# Sequence changes in a minibinder against a PadR family regulator

The target is a PadR family transcriptional regulator from Halobacteria.

Target sequence: MSGKWLRSGLRRDICVVVAGADEPTAQECKAALESRYDDRIEPKTFYGALDALTDAGYLDQWADGLHDRYRLTDAGKRTLREQYAWMRDILD

Starting binder sequence: DNLTPEEAAEFEAAALRLYESLDPKMVERIQAAMRENGLDPNDPEGIIEWLTDVKEFVAMAEELVFQ

Folding the sequences together gives this model.
């Protein structure tokens, strides 16, 4: 059960972009991922993943004017580092 | 299916070598992660897809977060 919401590629990648940015909006996060993937992400898929991460406790979300902003929770940060260490080890 | 029989056999052999090269606890964790993502851990195409995703994740994480 632990780490369930970070097992998908999109959800893990969202966490990376949020961790590497300064409290990004959803649109900033989507644009960064689409640039890295060199492909579009269907809006329903992308926003669904943000909601799932927020509901699971990996992201904090708050309103900043007309846009929501995101940051990793402490649980999100720990899970991301654990996933990275594990996957780095597989590649070594 | 887009693979010739020879290509499918090569992918299956490569997938088995991957599992044989890793300790059993890591293999179990990989297989659980693959199943949670709807990938068959005994399907060579699924293993390659998962590893490609892993490589892309690690590269992005090192660039943006864990320099």
């Amino acid at each position: 059960m632990s780490g369930k919401w970070l097992r998908s590629g999109l959800r893990r990648d969202i966490c990376v972009v949020v961790a590497g940015a300064d409290e990004p909006t959803a649109q900033e996060c989507k644009a960064a991922l689409e640039s890295r993937y060199d492909d579009r992400i269907e809006p329903k898929t992308f926003y669904g993943a943000l909601d799932a991460l927020t509901d699971a406790g990996y992201l904090d979300q708050w309103a900043d004017g007309l846009h929501d902003r995101y940051r990793l929770t402490d649980a999100g940060k720990r899970t991301l580092r654990e996933q990275y260490a594990w996957m780095r080890d597989i590649l070594d | 299916d887009n693979l010739t029989p020879e290509e499918a056999a090569e992918f299956e052999a490569a997938a088995l070598r991957l599992y044989e090269s890793l300790d059993p606890k890591m293999v179990e964790r990989i297989q659980a992660a693959m199943r949670e993502n709807g990938l068959d851990p005994n399907d060579p195409e699924g293993i390659i897809e998962w590893l490609t995703d892993v490589k892309e994740f690690v590269a992005m994480a090192e660039e943006l977060v864990f320099q």

All structures, and the effect of every change on binding, are computed predictions rather than measurements.

## 1. Position 30

The first candidate has tryptophan in place of the binder's Ile30, a second-helix residue that rests against target Ile90. The change is predicted to be unfavorable for binding. Tryptophan loses the Ile90 contact and only grazes target Trp86, which suggests that its broad ring does not fit where isoleucine sits.

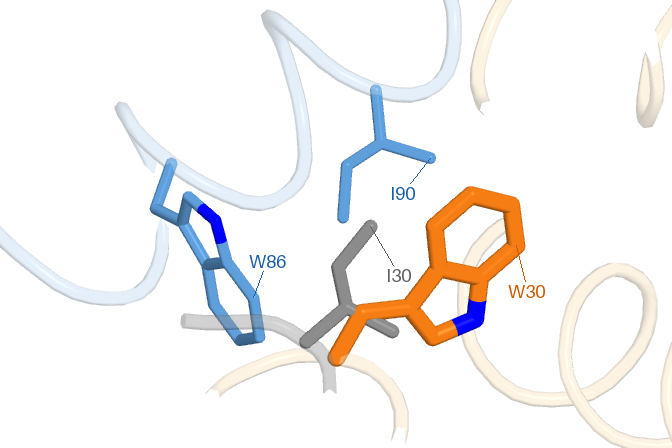
Tryptophan (orange) in place of binder Ile30 (gray), with target Trp86 and Ile90 (blue). Each close-up shows one of several predicted models, with close polar atoms joined by dashes; the text counts only contacts that most of the models share.

## 2. Positions 29, 58, 62 and 66

The starting binder receives valine in place of Arg29, isoleucine in place of Val58, tyrosine in place of Glu62 and valine in place of Phe66. Arg29 and Glu62 form salt bridges with target Glu82 and Arg88, respectively, while Val58 and Phe66 lie along the target helix between Leu80 and Leu91. Predicted binding by this variant trails far behind that of the running best, still the starting design. No reliable binding arrangement emerges. Losing two salt bridges and an aromatic ring could be responsible, but the effects cannot be separated.

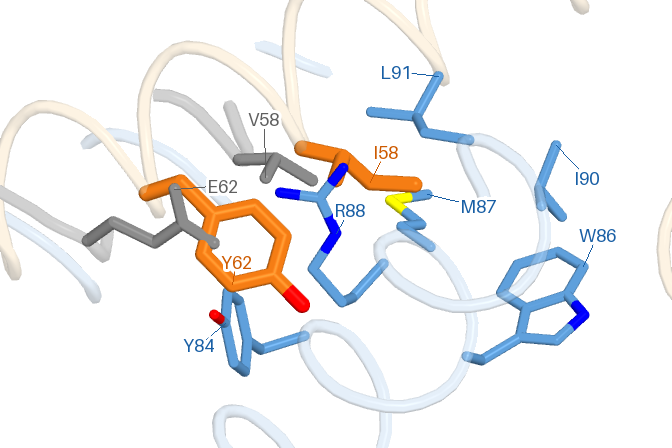
Isoleucine and tyrosine in place of binder Val58 and Glu62, overlaid on the earlier pose near target Tyr84, Met87 and Arg88.

## 3. Position 60

This candidate has tryptophan in place of Met60, which reaches from the binder's third helix to target Asp13, Val16 and Arg36. Once the change is made, the binder is expected to grip the target more tightly than the running best does, and it is carried forward. Tryptophan keeps those partners and adds target Val17 and Leu33. Covering more nonpolar surface probably outweighs the contacts lost at binder Phe57 and Ala61.

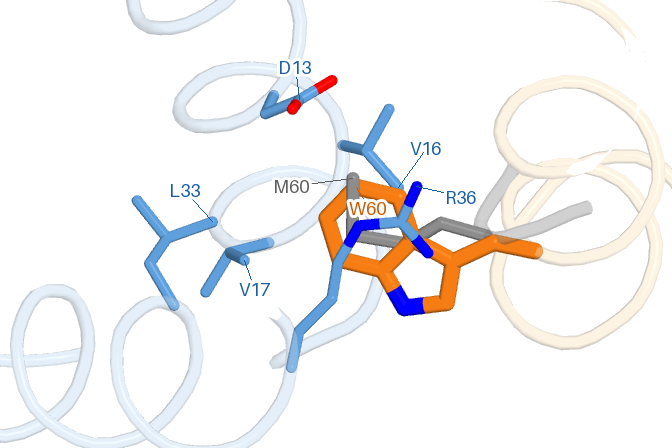
Tryptophan in place of binder Met60, with target Asp13, Val16, Val17, Leu33 and Arg36.

## 4. Position 61

Leucine goes in place of binder Ala61, which lightly touches target Val16 and Tyr84. In the prediction, this renders the binder less potent at binding the target. Leucine meets both residues more fully, but binder Leu64 loses target Val16 and binder Val65 loses target Ala19. The added bulk may prop the end of the third helix away from the target.

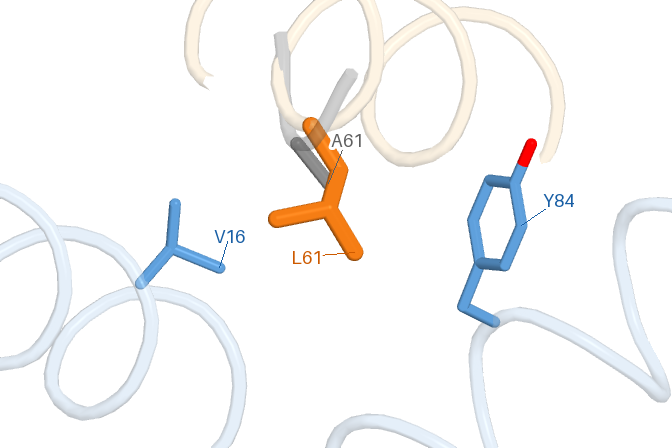
Leucine in place of binder Ala61, with target Val16 and Tyr84.

## 5. Position 58

Here aspartate stands in place of binder Val58, which nestles against target Met87, Arg88 and Leu91. Much weaker binding is computed, and the binder can no longer be placed with confidence. Although Arg88 offers an opposite charge, burying a carboxylate beside methionine and leucine probably costs more than a salt bridge could repay.

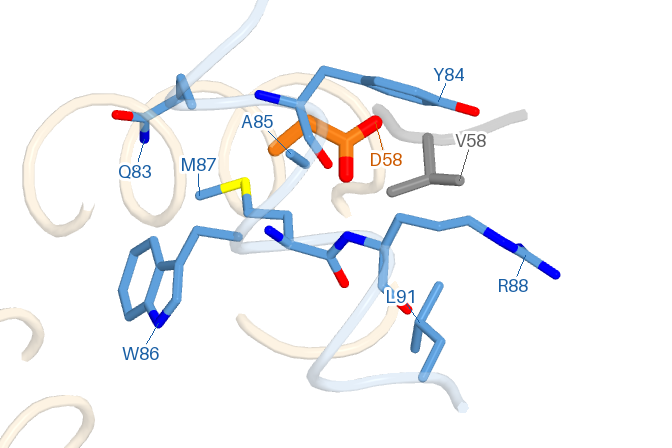
Aspartate in place of binder Val58, overlaid on the earlier pose near target Met87, Arg88 and Leu91.

## 6. Position 55

This candidate has valine in place of Lys55, a third-helix binder residue that just reaches target Leu91. The change is predicted to be favorable for binding and joins Trp60 in the running best. Valine sits more firmly against Leu91, and a compact nonpolar group likely suits that leucine better than a flexible, charged chain does.

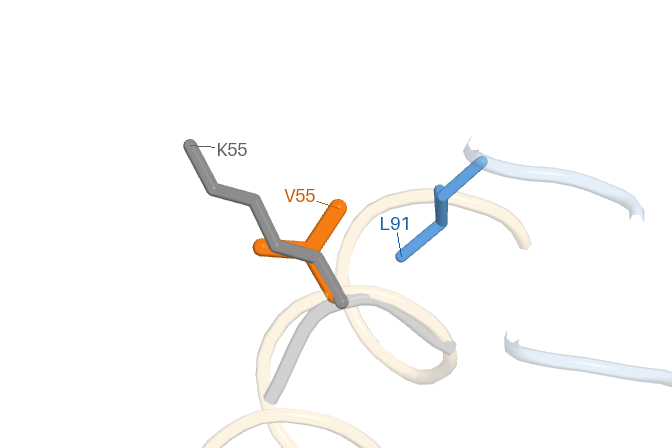
Valine in place of binder Lys55, with target Leu91.

## 7. Positions 1, 52, 53 and 60

The binder takes serine in place of Asp1, glycine in place of both Thr52 and Asp53, and methionine in place of Trp60. Asp1 and Thr52 have no stable target partners, Asp53 touches target Leu6 and pairs with Arg12, and Trp60 covers the patch around target Val16. Modelled binding by this variant surpasses that of the running best, so all four changes are kept.

The Gly53 backbone forms a hydrogen bond with target Arg12, Ser1 brushes target Asp38, and Gly52 makes no lasting contact. Met60 gives up target Val17, while binder Phe57 gains target Leu80 and Gln83. Smaller side chains may let the helix settle closer, but no single change can be credited, and the result does not show that methionine beats tryptophan.

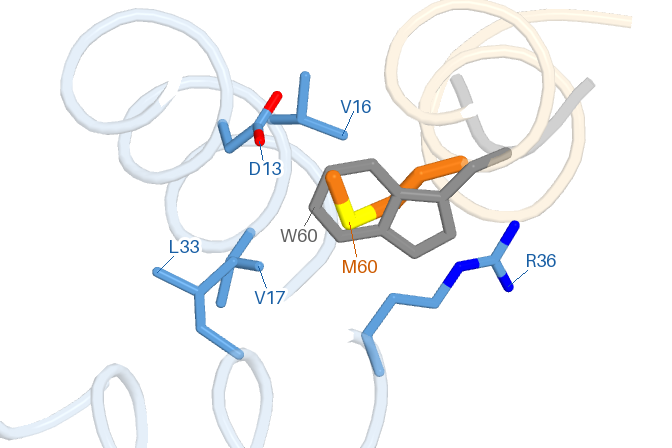
Methionine in place of binder Trp60, with target Asp13, Val16, Val17, Leu33 and Arg36.

## 8. Position 60

Glutamate goes in place of binder Met60, now in contact with target Asp13, Val16, Leu33 and Arg36. With this change, the binder is expected to grip the target far more loosely than the running best does. The complex is too uncertain to assign contacts. Glutamate would put a charge against nonpolar Val16 and Leu33 and might also be repelled by Asp13.

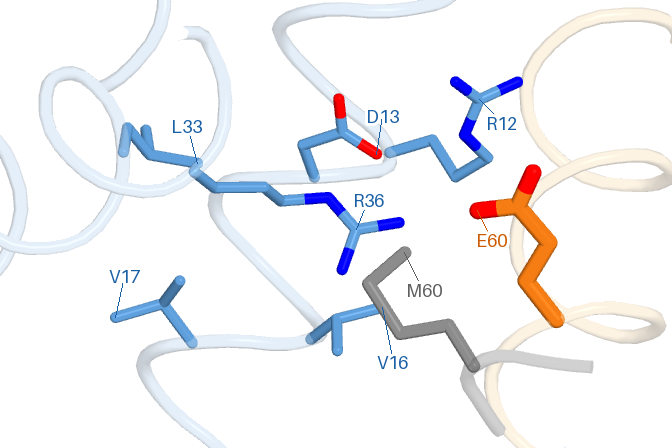
Glutamate in place of binder Met60, with target Asp13, Val16, Leu33 and Arg36.

## 9. Positions 26, 50, 54 and 63

This candidate carries leucine in place of Met26, lysine in place of Trp50, alanine in place of Val54 and glutamine in place of Glu63. The first three together cover target Trp86, Met87, Ile90 and Leu91, and Glu63 pairs with target Arg36. The changes are predicted to render the binder far less potent at binding the target, with no dependable placement. Stripping nonpolar cover from that target helix is a plausible cause, though the lost salt bridge may contribute.

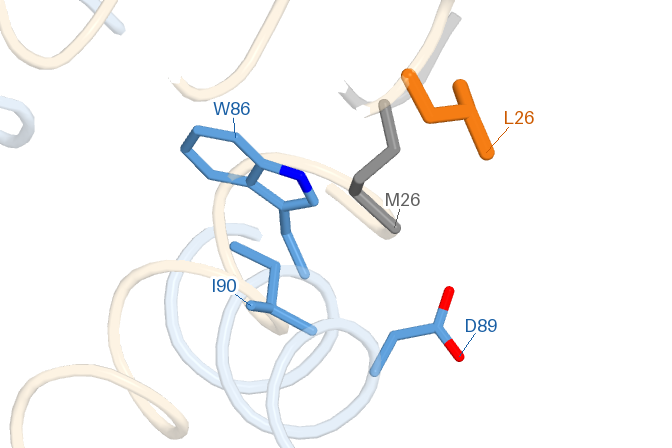
Leucine in place of binder Met26, overlaid on the earlier pose near target Trp86, Asp89 and Ile90.

## 10. Position 30

Tyrosine stands in place of binder Ile30, which still rests on target Ile90. The computed result is much weaker binding. Tyrosine only skims target Trp86, and neither it nor binder Met26 holds on to Ile90. Together with the tryptophan result, this suggests that the site accommodates a compact aliphatic side chain better than an aromatic ring.

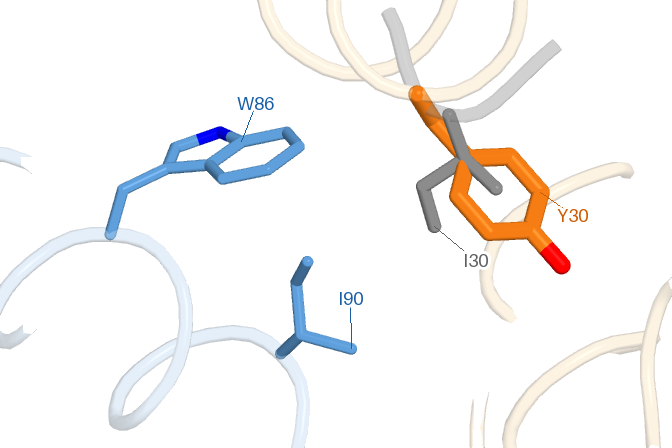
Tyrosine in place of binder Ile30, with target Trp86 and Ile90.

## 11. Positions 54, 59, 61 and 62

The binder's third helix receives isoleucine in place of Val54, glutamate in place of Ala59, valine in place of Ala61 and aspartate in place of Glu62. Val54 contacts target Met87 and Leu91, Ala59 grazes target Arg36, Ala61 meets target Val16 and Tyr84, and Glu62 bonds to target Tyr84 and Arg88. The combination is predicted to be strongly unfavorable for binding.

Ile54 adds target Ile90, and Asp62 keeps both polar bonds but no longer lies against Tyr84. Binder Met60, Val65 and Phe66 lose target Leu33, Val16 and Leu80, respectively. Extra bulk at 54 or 61 may unseat the helix, although neither change is isolated here.

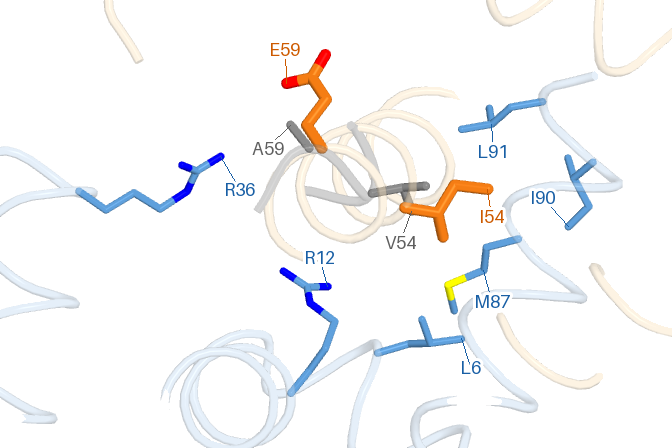
Isoleucine and glutamate in place of binder Val54 and Ala59, with target Arg36, Met87, Ile90 and Leu91.

## 12. Positions 29, 33, 60 and 66

This candidate has glutamine in place of both Arg29 and Met60, leucine in place of Ala33 and isoleucine in place of Phe66. Arg29 and, faintly, Ala33 touch target Trp86; Met60 covers target Val16 and Leu33; and Phe66 meets target Leu80, Arg81 and Tyr84. Predicted binding falls far short of that of the running best, and the binder's position is unresolved. A polar group at 60 and the missing ring at 66 are both possible causes.

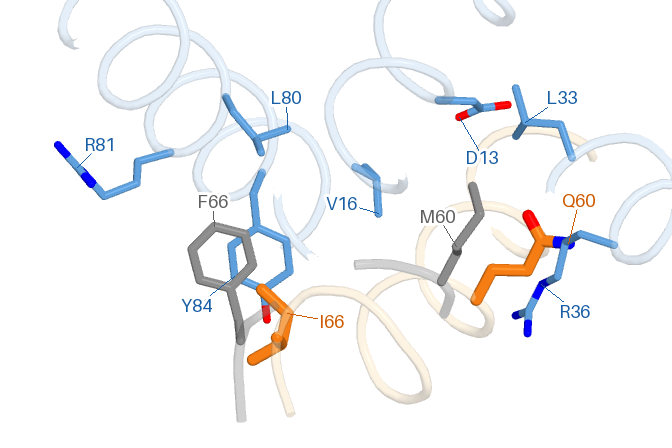
Glutamine and isoleucine in place of binder Met60 and Phe66, overlaid on the earlier pose near target Val16, Leu33, Leu80 and Tyr84.

## 13. Position 53

Lysine goes in place of binder Gly53, whose backbone bonds to target Arg12. Once this change is made, the modelled grip is far looser than that of the running best. Lysine lies against target Trp5, as does binder Leu39, but the bond to Arg12 disappears. Since both aspartate and glycine engage that arginine, lysine's positive charge or its length may be at fault.

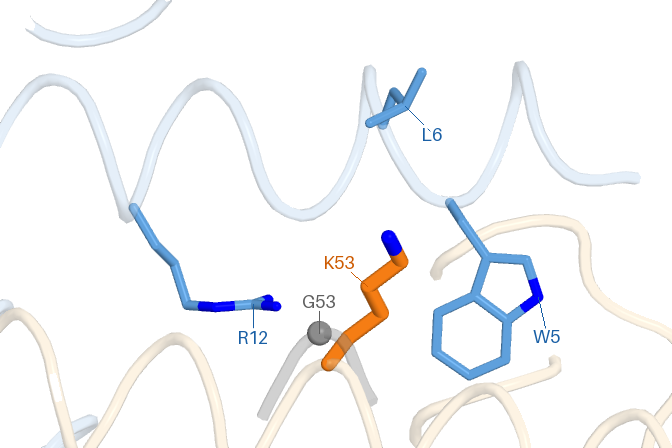
Lysine in place of binder Gly53, with target Trp5, Leu6 and Arg12.

## 14. Positions 9, 37, 52 and 56

The binder takes glutamate in place of both Ala9 and Asn37, lysine in place of Gly52 and methionine in place of Glu56. Ala9 and Gly52 lack consistent target contacts, Asn37 touches target Ser8, and Glu56 forms a salt bridge with target Arg36. These changes render the binder less potent in predicted binding. Glu37 gains a salt bridge to target Arg12, but the bridge at 56 and the Gly53 backbone bond are lost, as is some packing by binder Val55 and Met60. The new charge pair apparently does not offset these losses.

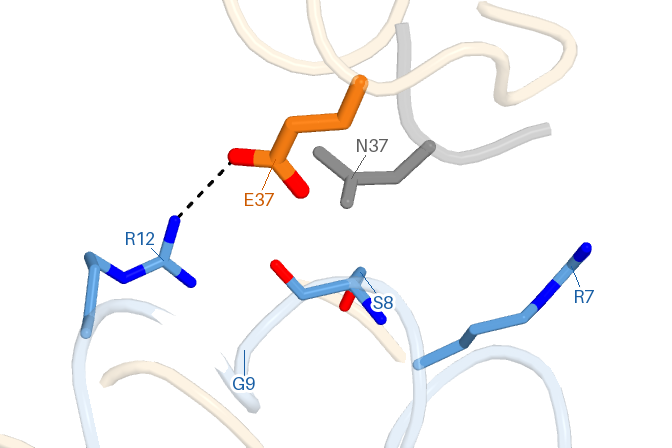
Glutamate in place of binder Asn37, with target Arg7, Ser8, Gly9 and Arg12.

## 15. Positions 30, 37, 60 and 64

This candidate carries methionine in place of Ile30, tryptophan in place of Asn37, asparagine in place of Met60 and tyrosine in place of Leu64. Ile30 contacts target Ile90, Asn37 contacts target Ser8, and the other two share target Val16. Much weaker binding is computed, without a trustworthy model of the complex. Another polar residue at 60 is a reasonable suspect, but any of the changes could contribute.

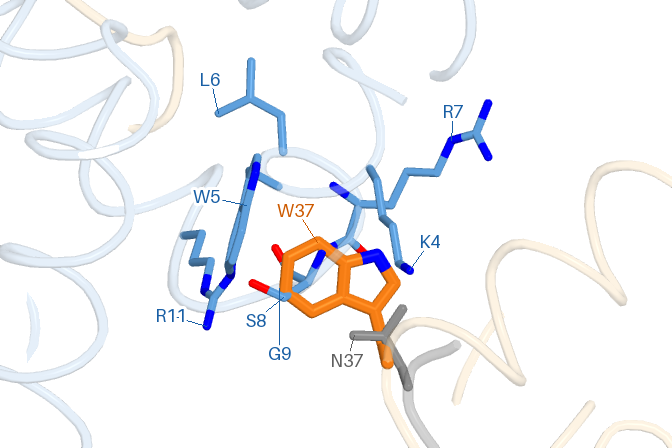
Tryptophan in place of binder Asn37, overlaid on the earlier pose near target Leu6, Arg7 and Ser8.

## 16. Position 50

Tyrosine stands in place of binder Trp50, which spans target Trp86, Met87 and Ile90. The change is predicted to be highly unfavorable for binding. Tyrosine reaches only Trp86, binder Met26 loses that same residue, and binder Gly53 loses its bond to target Arg12. The smaller, hydroxyl-bearing ring probably cannot cover this nonpolar surface as the indole does.

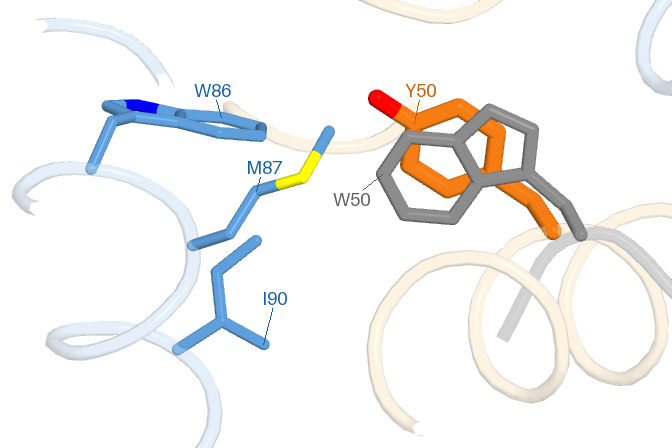
Tyrosine in place of binder Trp50, with target Trp86, Met87 and Ile90.

## 17. Positions 29, 56, 57 and 63

The binder receives leucine in place of Arg29, methionine in place of Glu56, arginine in place of Phe57 and glutamine in place of Glu63. Arg29 leans on target Trp86, both glutamates pair with target Arg36, and Phe57 sits among target Arg12, Val16, Leu80, Gln83, Tyr84 and Met87. Modelled binding by this variant lags far behind that of the running best, and no clear binding mode is found. Burying a positive charge near Arg12 while removing both salt bridges could explain the result, though their shares are unknown.

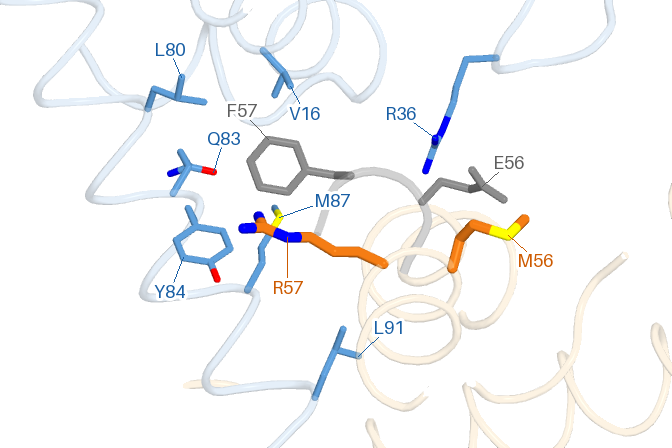
Arginine and methionine in place of binder Phe57 and Glu56, overlaid on the earlier pose near target Val16, Arg36, Tyr84 and Met87.

## The best design and what the predictions favor

Candidate 7 is the best overall, with predicted binding far better than that of the start and a confidently modelled interface. It differs from the start by Ser1, Gly52, Gly53 and Val55.

Final binder sequence: SNLTPEEAAEFEAAALRLYESLDPKMVERIQAAMRENGLDPNDPEGIIEWLGGVVEFVAMAEELVFQ

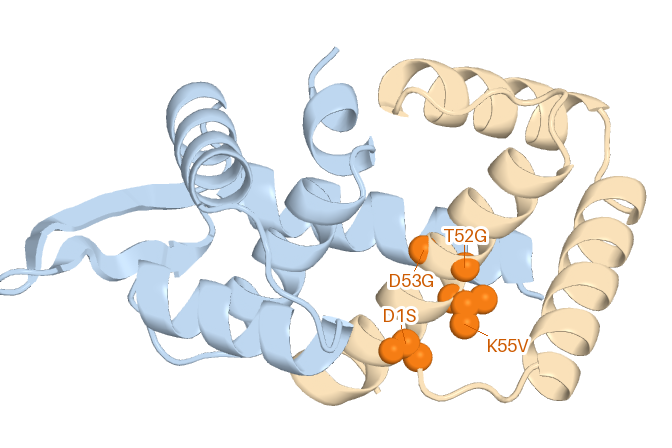
The final complex, with the target in pale blue, the binder in pale orange and side chains that differ from the start as orange spheres.

The predictions favor a binder whose third helix presents a closely fitted nonpolar face. Binder Trp50, Val54, Val55 and Val58 cover the target helix from Trp86 to Leu91, supported by binder Met26 and Ile30. Binder Phe57 sits between target Val16 and Tyr84, and binder Leu64, Val65 and Phe66 extend the face. Size preferences are local: tryptophan over tyrosine at 50, isoleucine at 30, alanine at 61, and a large nonpolar residue at 60, where tryptophan leads methionine in the only direct comparison.

Around this face, the favored design meets the target's arginines with oxygen atoms. Binder Glu56 and Glu63 pair with target Arg36, binder Glu62 with target Arg88, and the backbone of binder Gly53 with target Arg12, although the glutamates are only changed in combinations.

The predictions disfavor acidic residues at binder positions 58 and 60, lysine at 53, aromatic rings at 30 and added bulk at 61. Combined changes also caution, less firmly, against neutral polar residues at 60 and against removing the rings at 57 and 66.